# Reshaping a minibinder against 3-hydroxyanthranilate 3,4-dioxygenase

The target is 3-hydroxyanthranilate 3,4-dioxygenase from leotiomyceta fungi, an enzyme of tryptophan breakdown. The site combines a helix, a proline-rich loop and a strand near its N-terminus with a later helix and neighbouring loops.

Target sequence: MALNLPKWLEKNKHLLQPPINNYCVYHPSSPETSGLTVMVVGGPNARTDYHINETPEFFYQHKGSMLLKTVNTSSTPHKFVDIPIHENSLYLLPANTPHNPVRFADTVGIVLEQARPADSIDRMRWYCKECANIVHEASFHCSDLGSQIKDAVIAFENNMEARTCKQCGTVNNSKPGEGEIQQPPRFPGD

The starting 65-residue minibinder: DELYEEEDAYFFYDDDYVLMFASDYYGDYQAAFYNLDEDKFYKSYKDKDLSLEAMIEIFKEFVNE

Every structure and outcome here is computed, with no experimental confirmation. Each mutant is built on the best design so far, called the reference, and compared with it. Target residues are labelled as such; all others belong to the binder.

## The sheet face and its flanking loops

A22L enlarges an alanine in strand 3 that rests on target P19. Computed binding goes down. The mutant has no reliably predicted placement, so crowding against the proline is only a possible explanation.

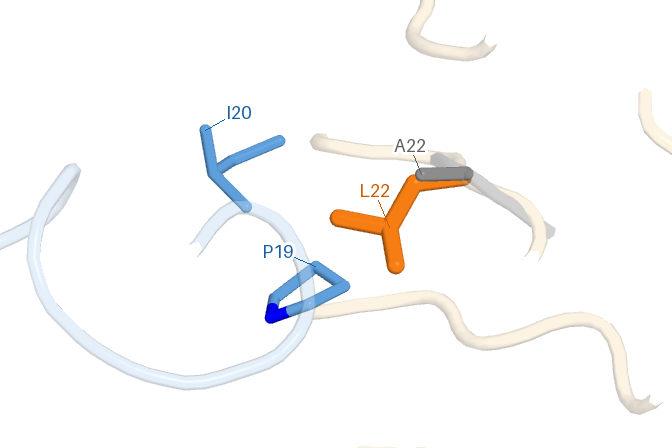
A22L overlaid on the reference pose near target P19 and I20, with the old side chain gray, the new one orange and target residues blue. Here and below, any dashes link polar atoms that lie close in one sampled model; a bond that most other predictions lack is treated as absent in the text.

D24H/L36Y changes two residues that graze the site, D24 at target K150 and L36 at target H14. The modelled interface deteriorates. The binder's position becomes uncertain, and neither edit can be blamed alone.

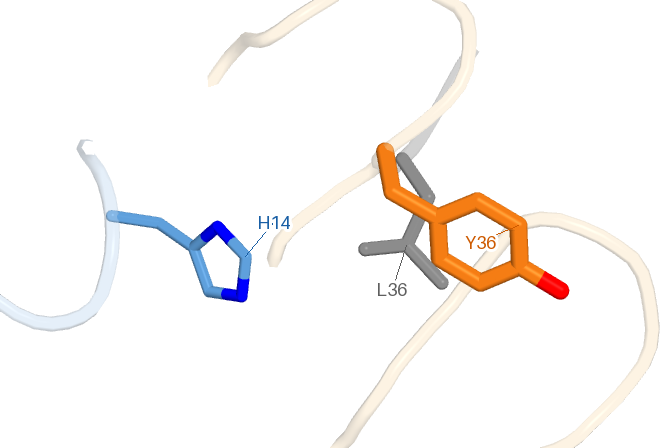
L36Y overlaid on the reference pose beside target H14.

E7Q removes the charge from a loop glutamate that just reaches target C24. Computed binding goes up sharply, making this mutant the reference. Q7 lies against target Y23 and C24 and hydrogen-bonds to the latter's backbone. An amide can donate a hydrogen bond where a carboxylate cannot, which probably suits this strand. Elsewhere, L36 takes over from F41 against target H14, and D39 gains a salt bridge to target K13.

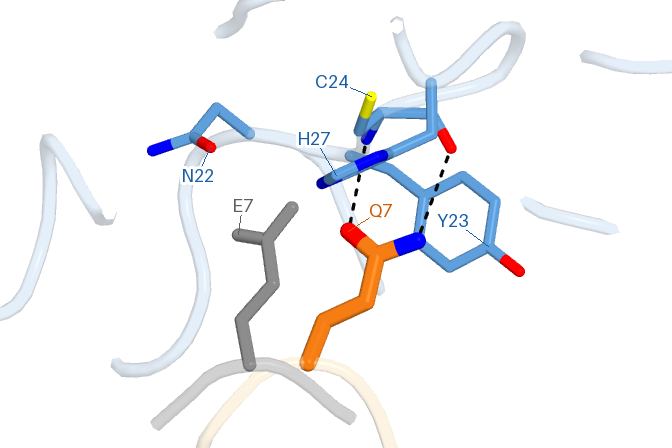
E7Q with target N22, Y23, C24 and H27.

Y34R puts arginine in place of a strand 4 tyrosine that leans on target H14. The modelled interface deteriorates badly. No dependable pose emerges, though a flexible, charged chain may be a poor substitute for a ring against histidine.

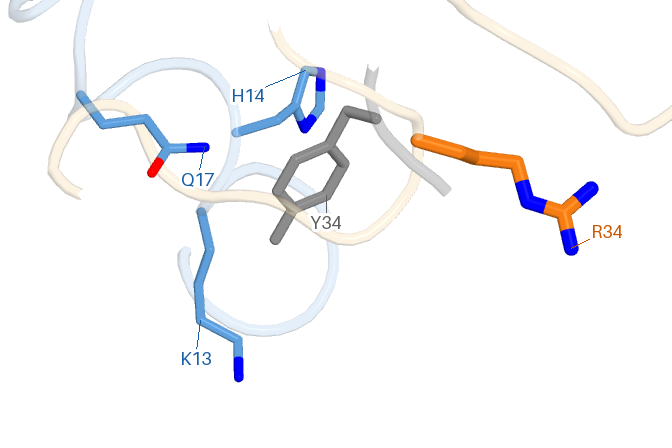
Y34R overlaid on the reference pose near target K13, H14 and Q17.

D8G/D14I removes two aspartates. In the reference, loop residue D8 sits near target D144, while D14 in strand 2 has no lasting target contact. Computed binding goes up, and both edits are carried forward. Neither new residue contacts the target consistently. Relief of repulsion between like charges is plausible, but the two contributions cannot be separated.

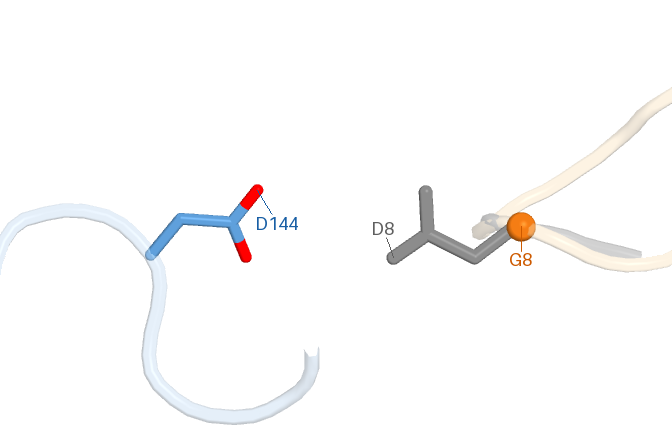
D8G beside target D144.

## Along the target's strand and proline-rich loop

Q7W swaps the glutamine touching target Y23 and C24 for a bulky ring system. The result is a steep fall in computed binding. W7 reaches target C24, H27 and M39 but lacks the backbone hydrogen bond, and the extra surface apparently cannot compensate. Other contacts shift too, including loss of the salt bridge between D39 and target K13.

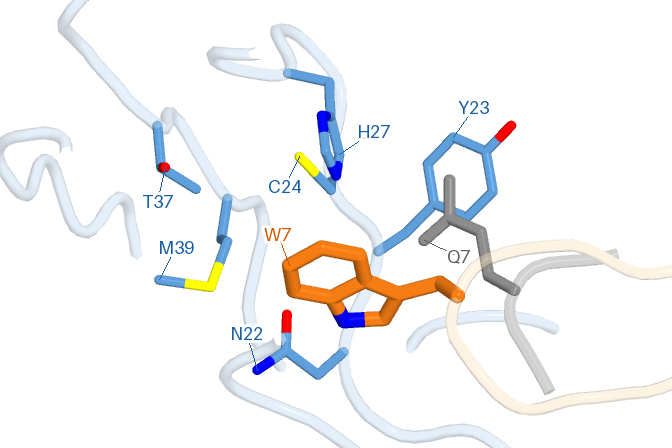
Q7W with target N22, Y23, C24, H27, T37 and M39.

Q30W enlarges a strand 4 residue that skims target P18 and P19. The modelled interface deteriorates. Tryptophan does settle against both prolines, normally a favorable pairing, so the contacts leave this result unexplained.

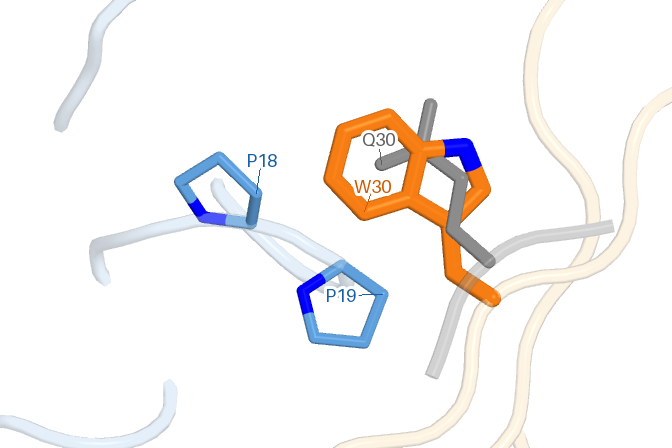
Q30W beside target P18 and P19.

E6D/A22M shortens the strand 1 glutamate that lies against and hydrogen-bonds to target Y23, and lengthens the alanine now just brushing target P19. Computed binding goes down. D6 keeps both interactions, while M22 meets target P19 and I20. As with A22L, position 22 may have little room, although the shorter acid could also contribute.

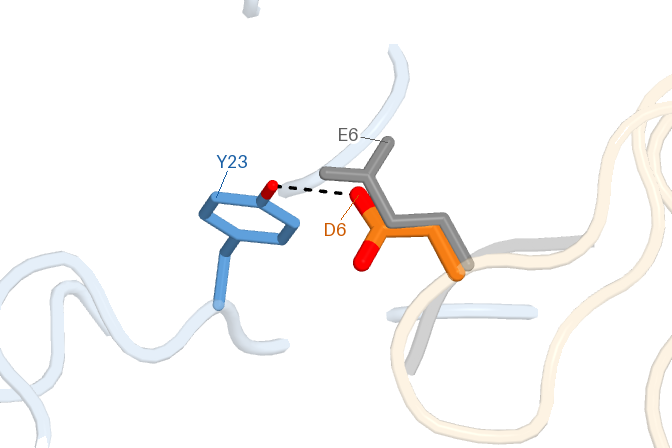
E6D beside target Y23.

F41T/Y42K replaces two aromatics in strand 5: F41 makes glancing contact with target Q17, and Y42 has no regular partner on the target. The modelled interface improves, and the pair joins the reference. T41 hydrogen-bonds to target Q17, while K42 stays out of the interface. A small hydroxyl side chain plausibly suits that amide better than a phenyl ring, but an indirect effect of K42 remains possible.

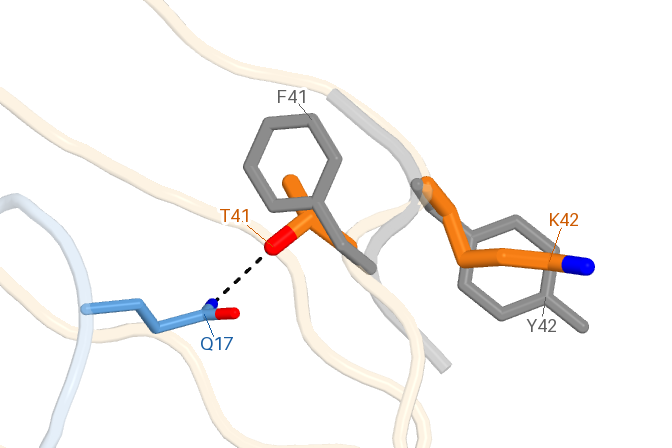
F41T/Y42K with target Q17.

## Across the middle of the sheet

S23E/Q30V alters the serine that hydrogen-bonds to target K150, including through the backbone, and the glutamine at the edge of target P18 and P19. Computed binding is essentially unchanged, so the reference stays. E23 keeps the backbone bond and adds a salt bridge to the lysine, and V30 rests on target P19. The cost of stripping water from the charges may offset their attraction.

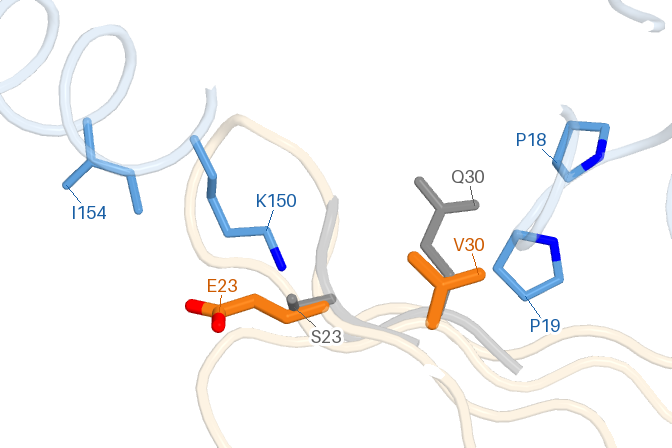
S23E/Q30V with target P18, P19, K150 and I154.

M20A/S23E combines the same serine edit beside target K150 with trimming a strand 3 methionine that spans target H14, P19 and I20. The modelled interface deteriorates. A20 no longer reaches target H14, although V18 now does, and E23 forms its salt bridge without the backbone bond. Since S23E was tolerated alongside Q30V, lost methionine packing is the likelier cause, though it is not isolated.

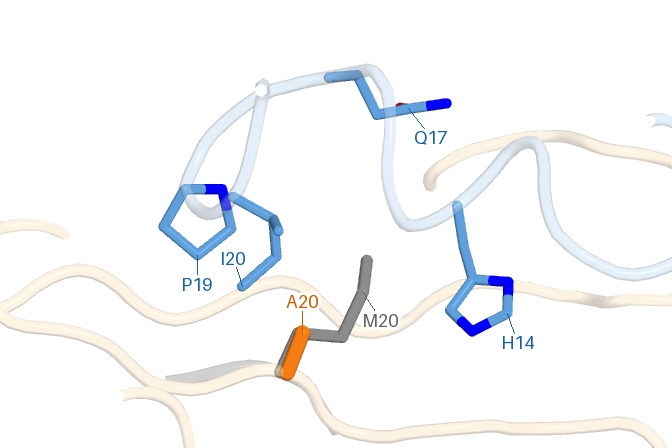
M20A with target H14, Q17, P19 and I20.

M20F instead places a ring where methionine meets target H14, P19 and I20. Computed binding drops a long way. F20 touches the same residues, so its partners alone do not explain the loss. Perhaps methionine bends to fit a surface that a rigid ring cannot follow.

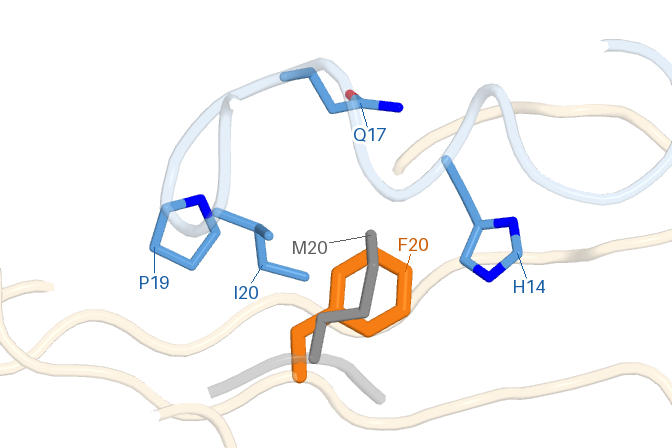
M20F with target H14, Q17, P19 and I20.

## Around the target's N-terminal helix and strand

E6I/L36R replaces the glutamate bonded to target Y23 and the loop leucine lying on target H14. Here the modelled interface deteriorates. I6 still touches the tyrosine but cannot hydrogen-bond through its side chain, and R36 hardly reaches the histidine. Either loss could matter.

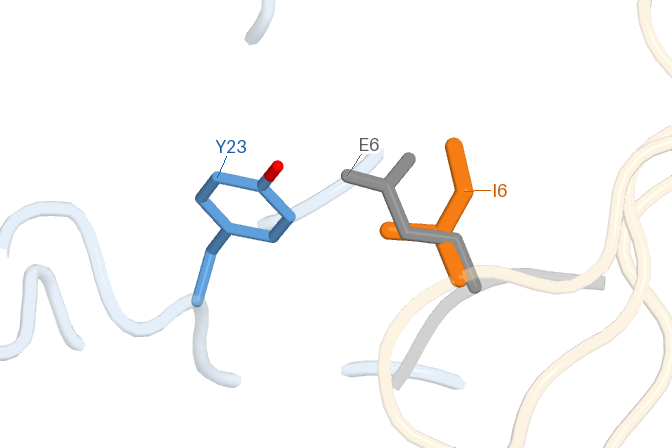
E6I beside target Y23.

Q7F substitutes a phenyl ring for the amide that contacts target Y23 and bonds to the backbone of target C24. Computed binding goes down heavily. F7 gives up both partners and lies on target H27. Taken with glutamate and tryptophan, this suggests that the position needs a hydrogen-bonding group of glutamine's shape and reach.

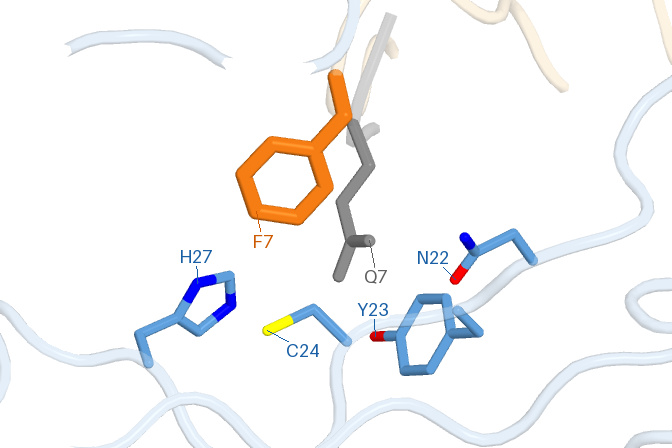
Q7F with target N22, Y23, C24 and H27.

F11L/M20S shrinks both the strand 2 phenylalanine covering target L15 and I20 and the methionine across target H14, P19 and I20. The modelled interface deteriorates with this pair. L11 loses target I20, and S20 loses target H14. Y13 and V18 pick up contacts with that histidine, apparently too little to repay the thinner hydrophobic packing.

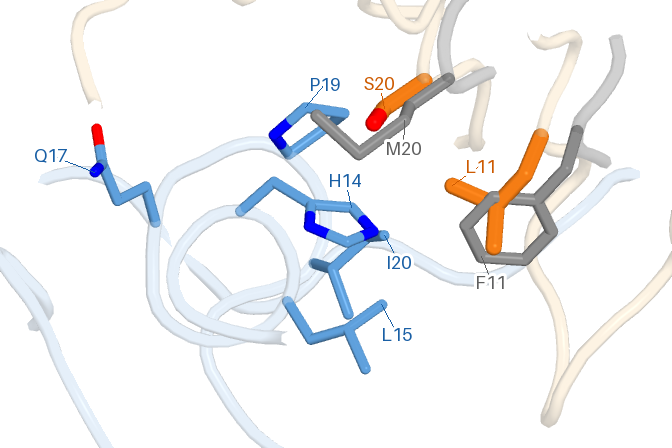
F11L/M20S with target H14, L15, Q17, P19 and I20.

## Strand 4 and its neighbours

G27N/A32P changes two small strand 4 residues, G27 lightly touching target I154 and A32 skirting target P18 and P19. The modelled interface deteriorates severely. N27 and P32 settle on target I154 and P19 respectively, but F11 loses target I20, and M20 loses target P19 and I20. Proline lacks the backbone NH used in sheet pairing, and glycine allows unusual backbone angles, so either edit might distort the sheet.

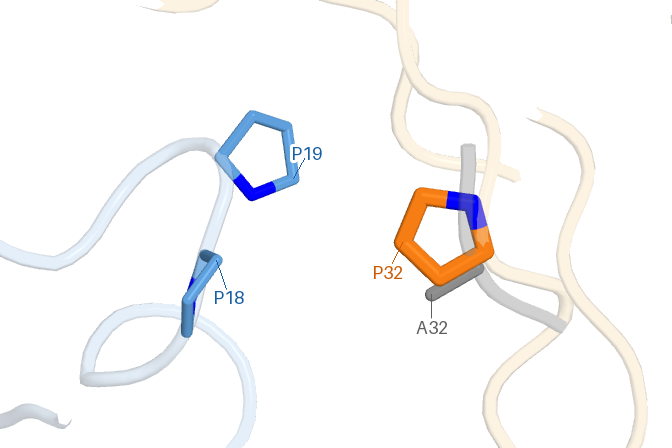
A32P beside target P18 and P19.

Y34L exchanges the tyrosine lying across target H14 and Q17 for a shorter hydrophobe. Computed binding falls. L34 retains only the histidine contact. Since arginine also fared poorly, the broad, flat ring is probably what suits this spot.

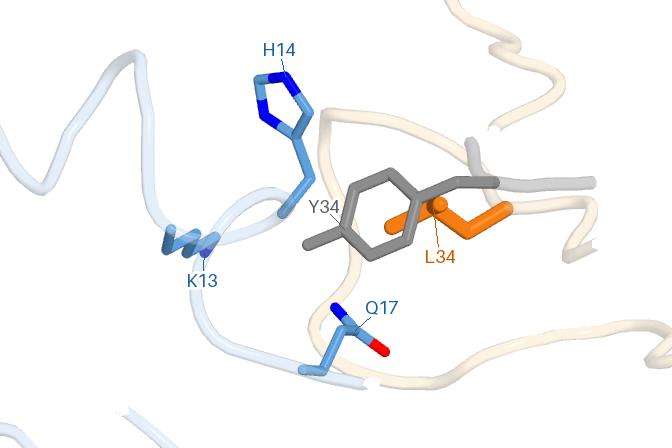
Y34L with target K13, H14 and Q17.

Y26W/D39Q enlarges a loop tyrosine that contacts target V153, S174 and K175, and neutralizes the aspartate paired with target K13. Computed binding holds about level, and the reference is kept. W26 preserves the hydrogen bond to the backbone of target S174 and extends to target R47, E157 and P176. Q39 trades the salt bridge for a bond to the backbone of target E10. A gain and a loss may cancel, or both edits may be neutral.

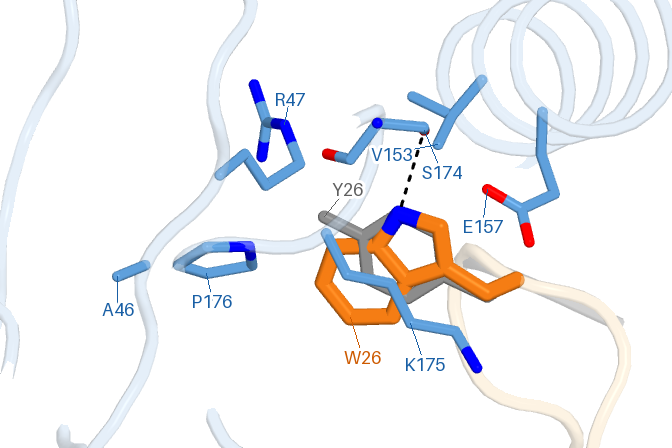
Y26W with target A46, R47, V153, E157, S174, K175 and P176.

## The whole interface

The best design carries E7Q/D8G/D14I/F41T/Y42K, and its computed binding is far above that of the start.

Final sequence: DELYEEQGAYFFYIDDYVLMFASDYYGDYQAAFYNLDEDKTKKSYKDKDLSLEAMIEIFKEFVNE

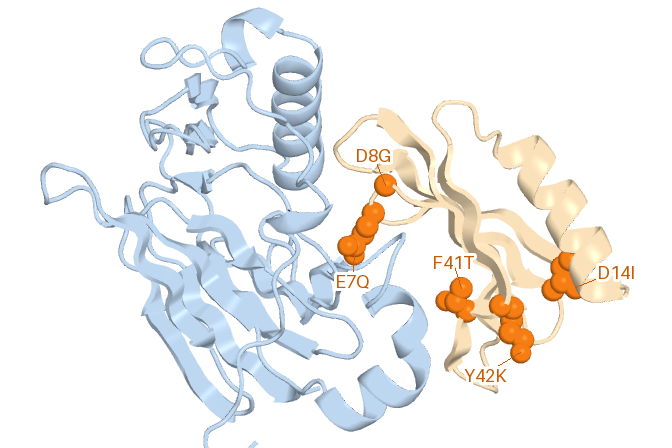
The final complex, with the target pale blue, the binder pale orange and side chains that differ from the start as orange spheres.

The predictions most clearly favor glutamine at position 7, bonded to the backbone of target C24, with E6 alongside on target Y23. In the centre they favor flexible M20 and aromatic F11 and Y34 over the target's stretch from H14 to I20, supported by L36.

Around that patch, the preferred model pairs a small hydroxyl at 41 with target Q17 and has no acid at 8 near target D144, although both changes arrived with a second edit. D39 pairs with target K13. Across the site, S23 bonds to target K150, Y25 and Y26 cover the region around target V153, and D28 pairs with target K175. Y25 and D28 were never varied, so their importance is untested.

The predictions argue against aromatics at 7, 20 or 30, extra bulk at 22, losing the ring at 34, trimming the central hydrophobes and risking the backbone of strand 4. Added contact alone does not reliably raise computed binding, which seems to depend more on side chains that fit and polar groups that meet a partner.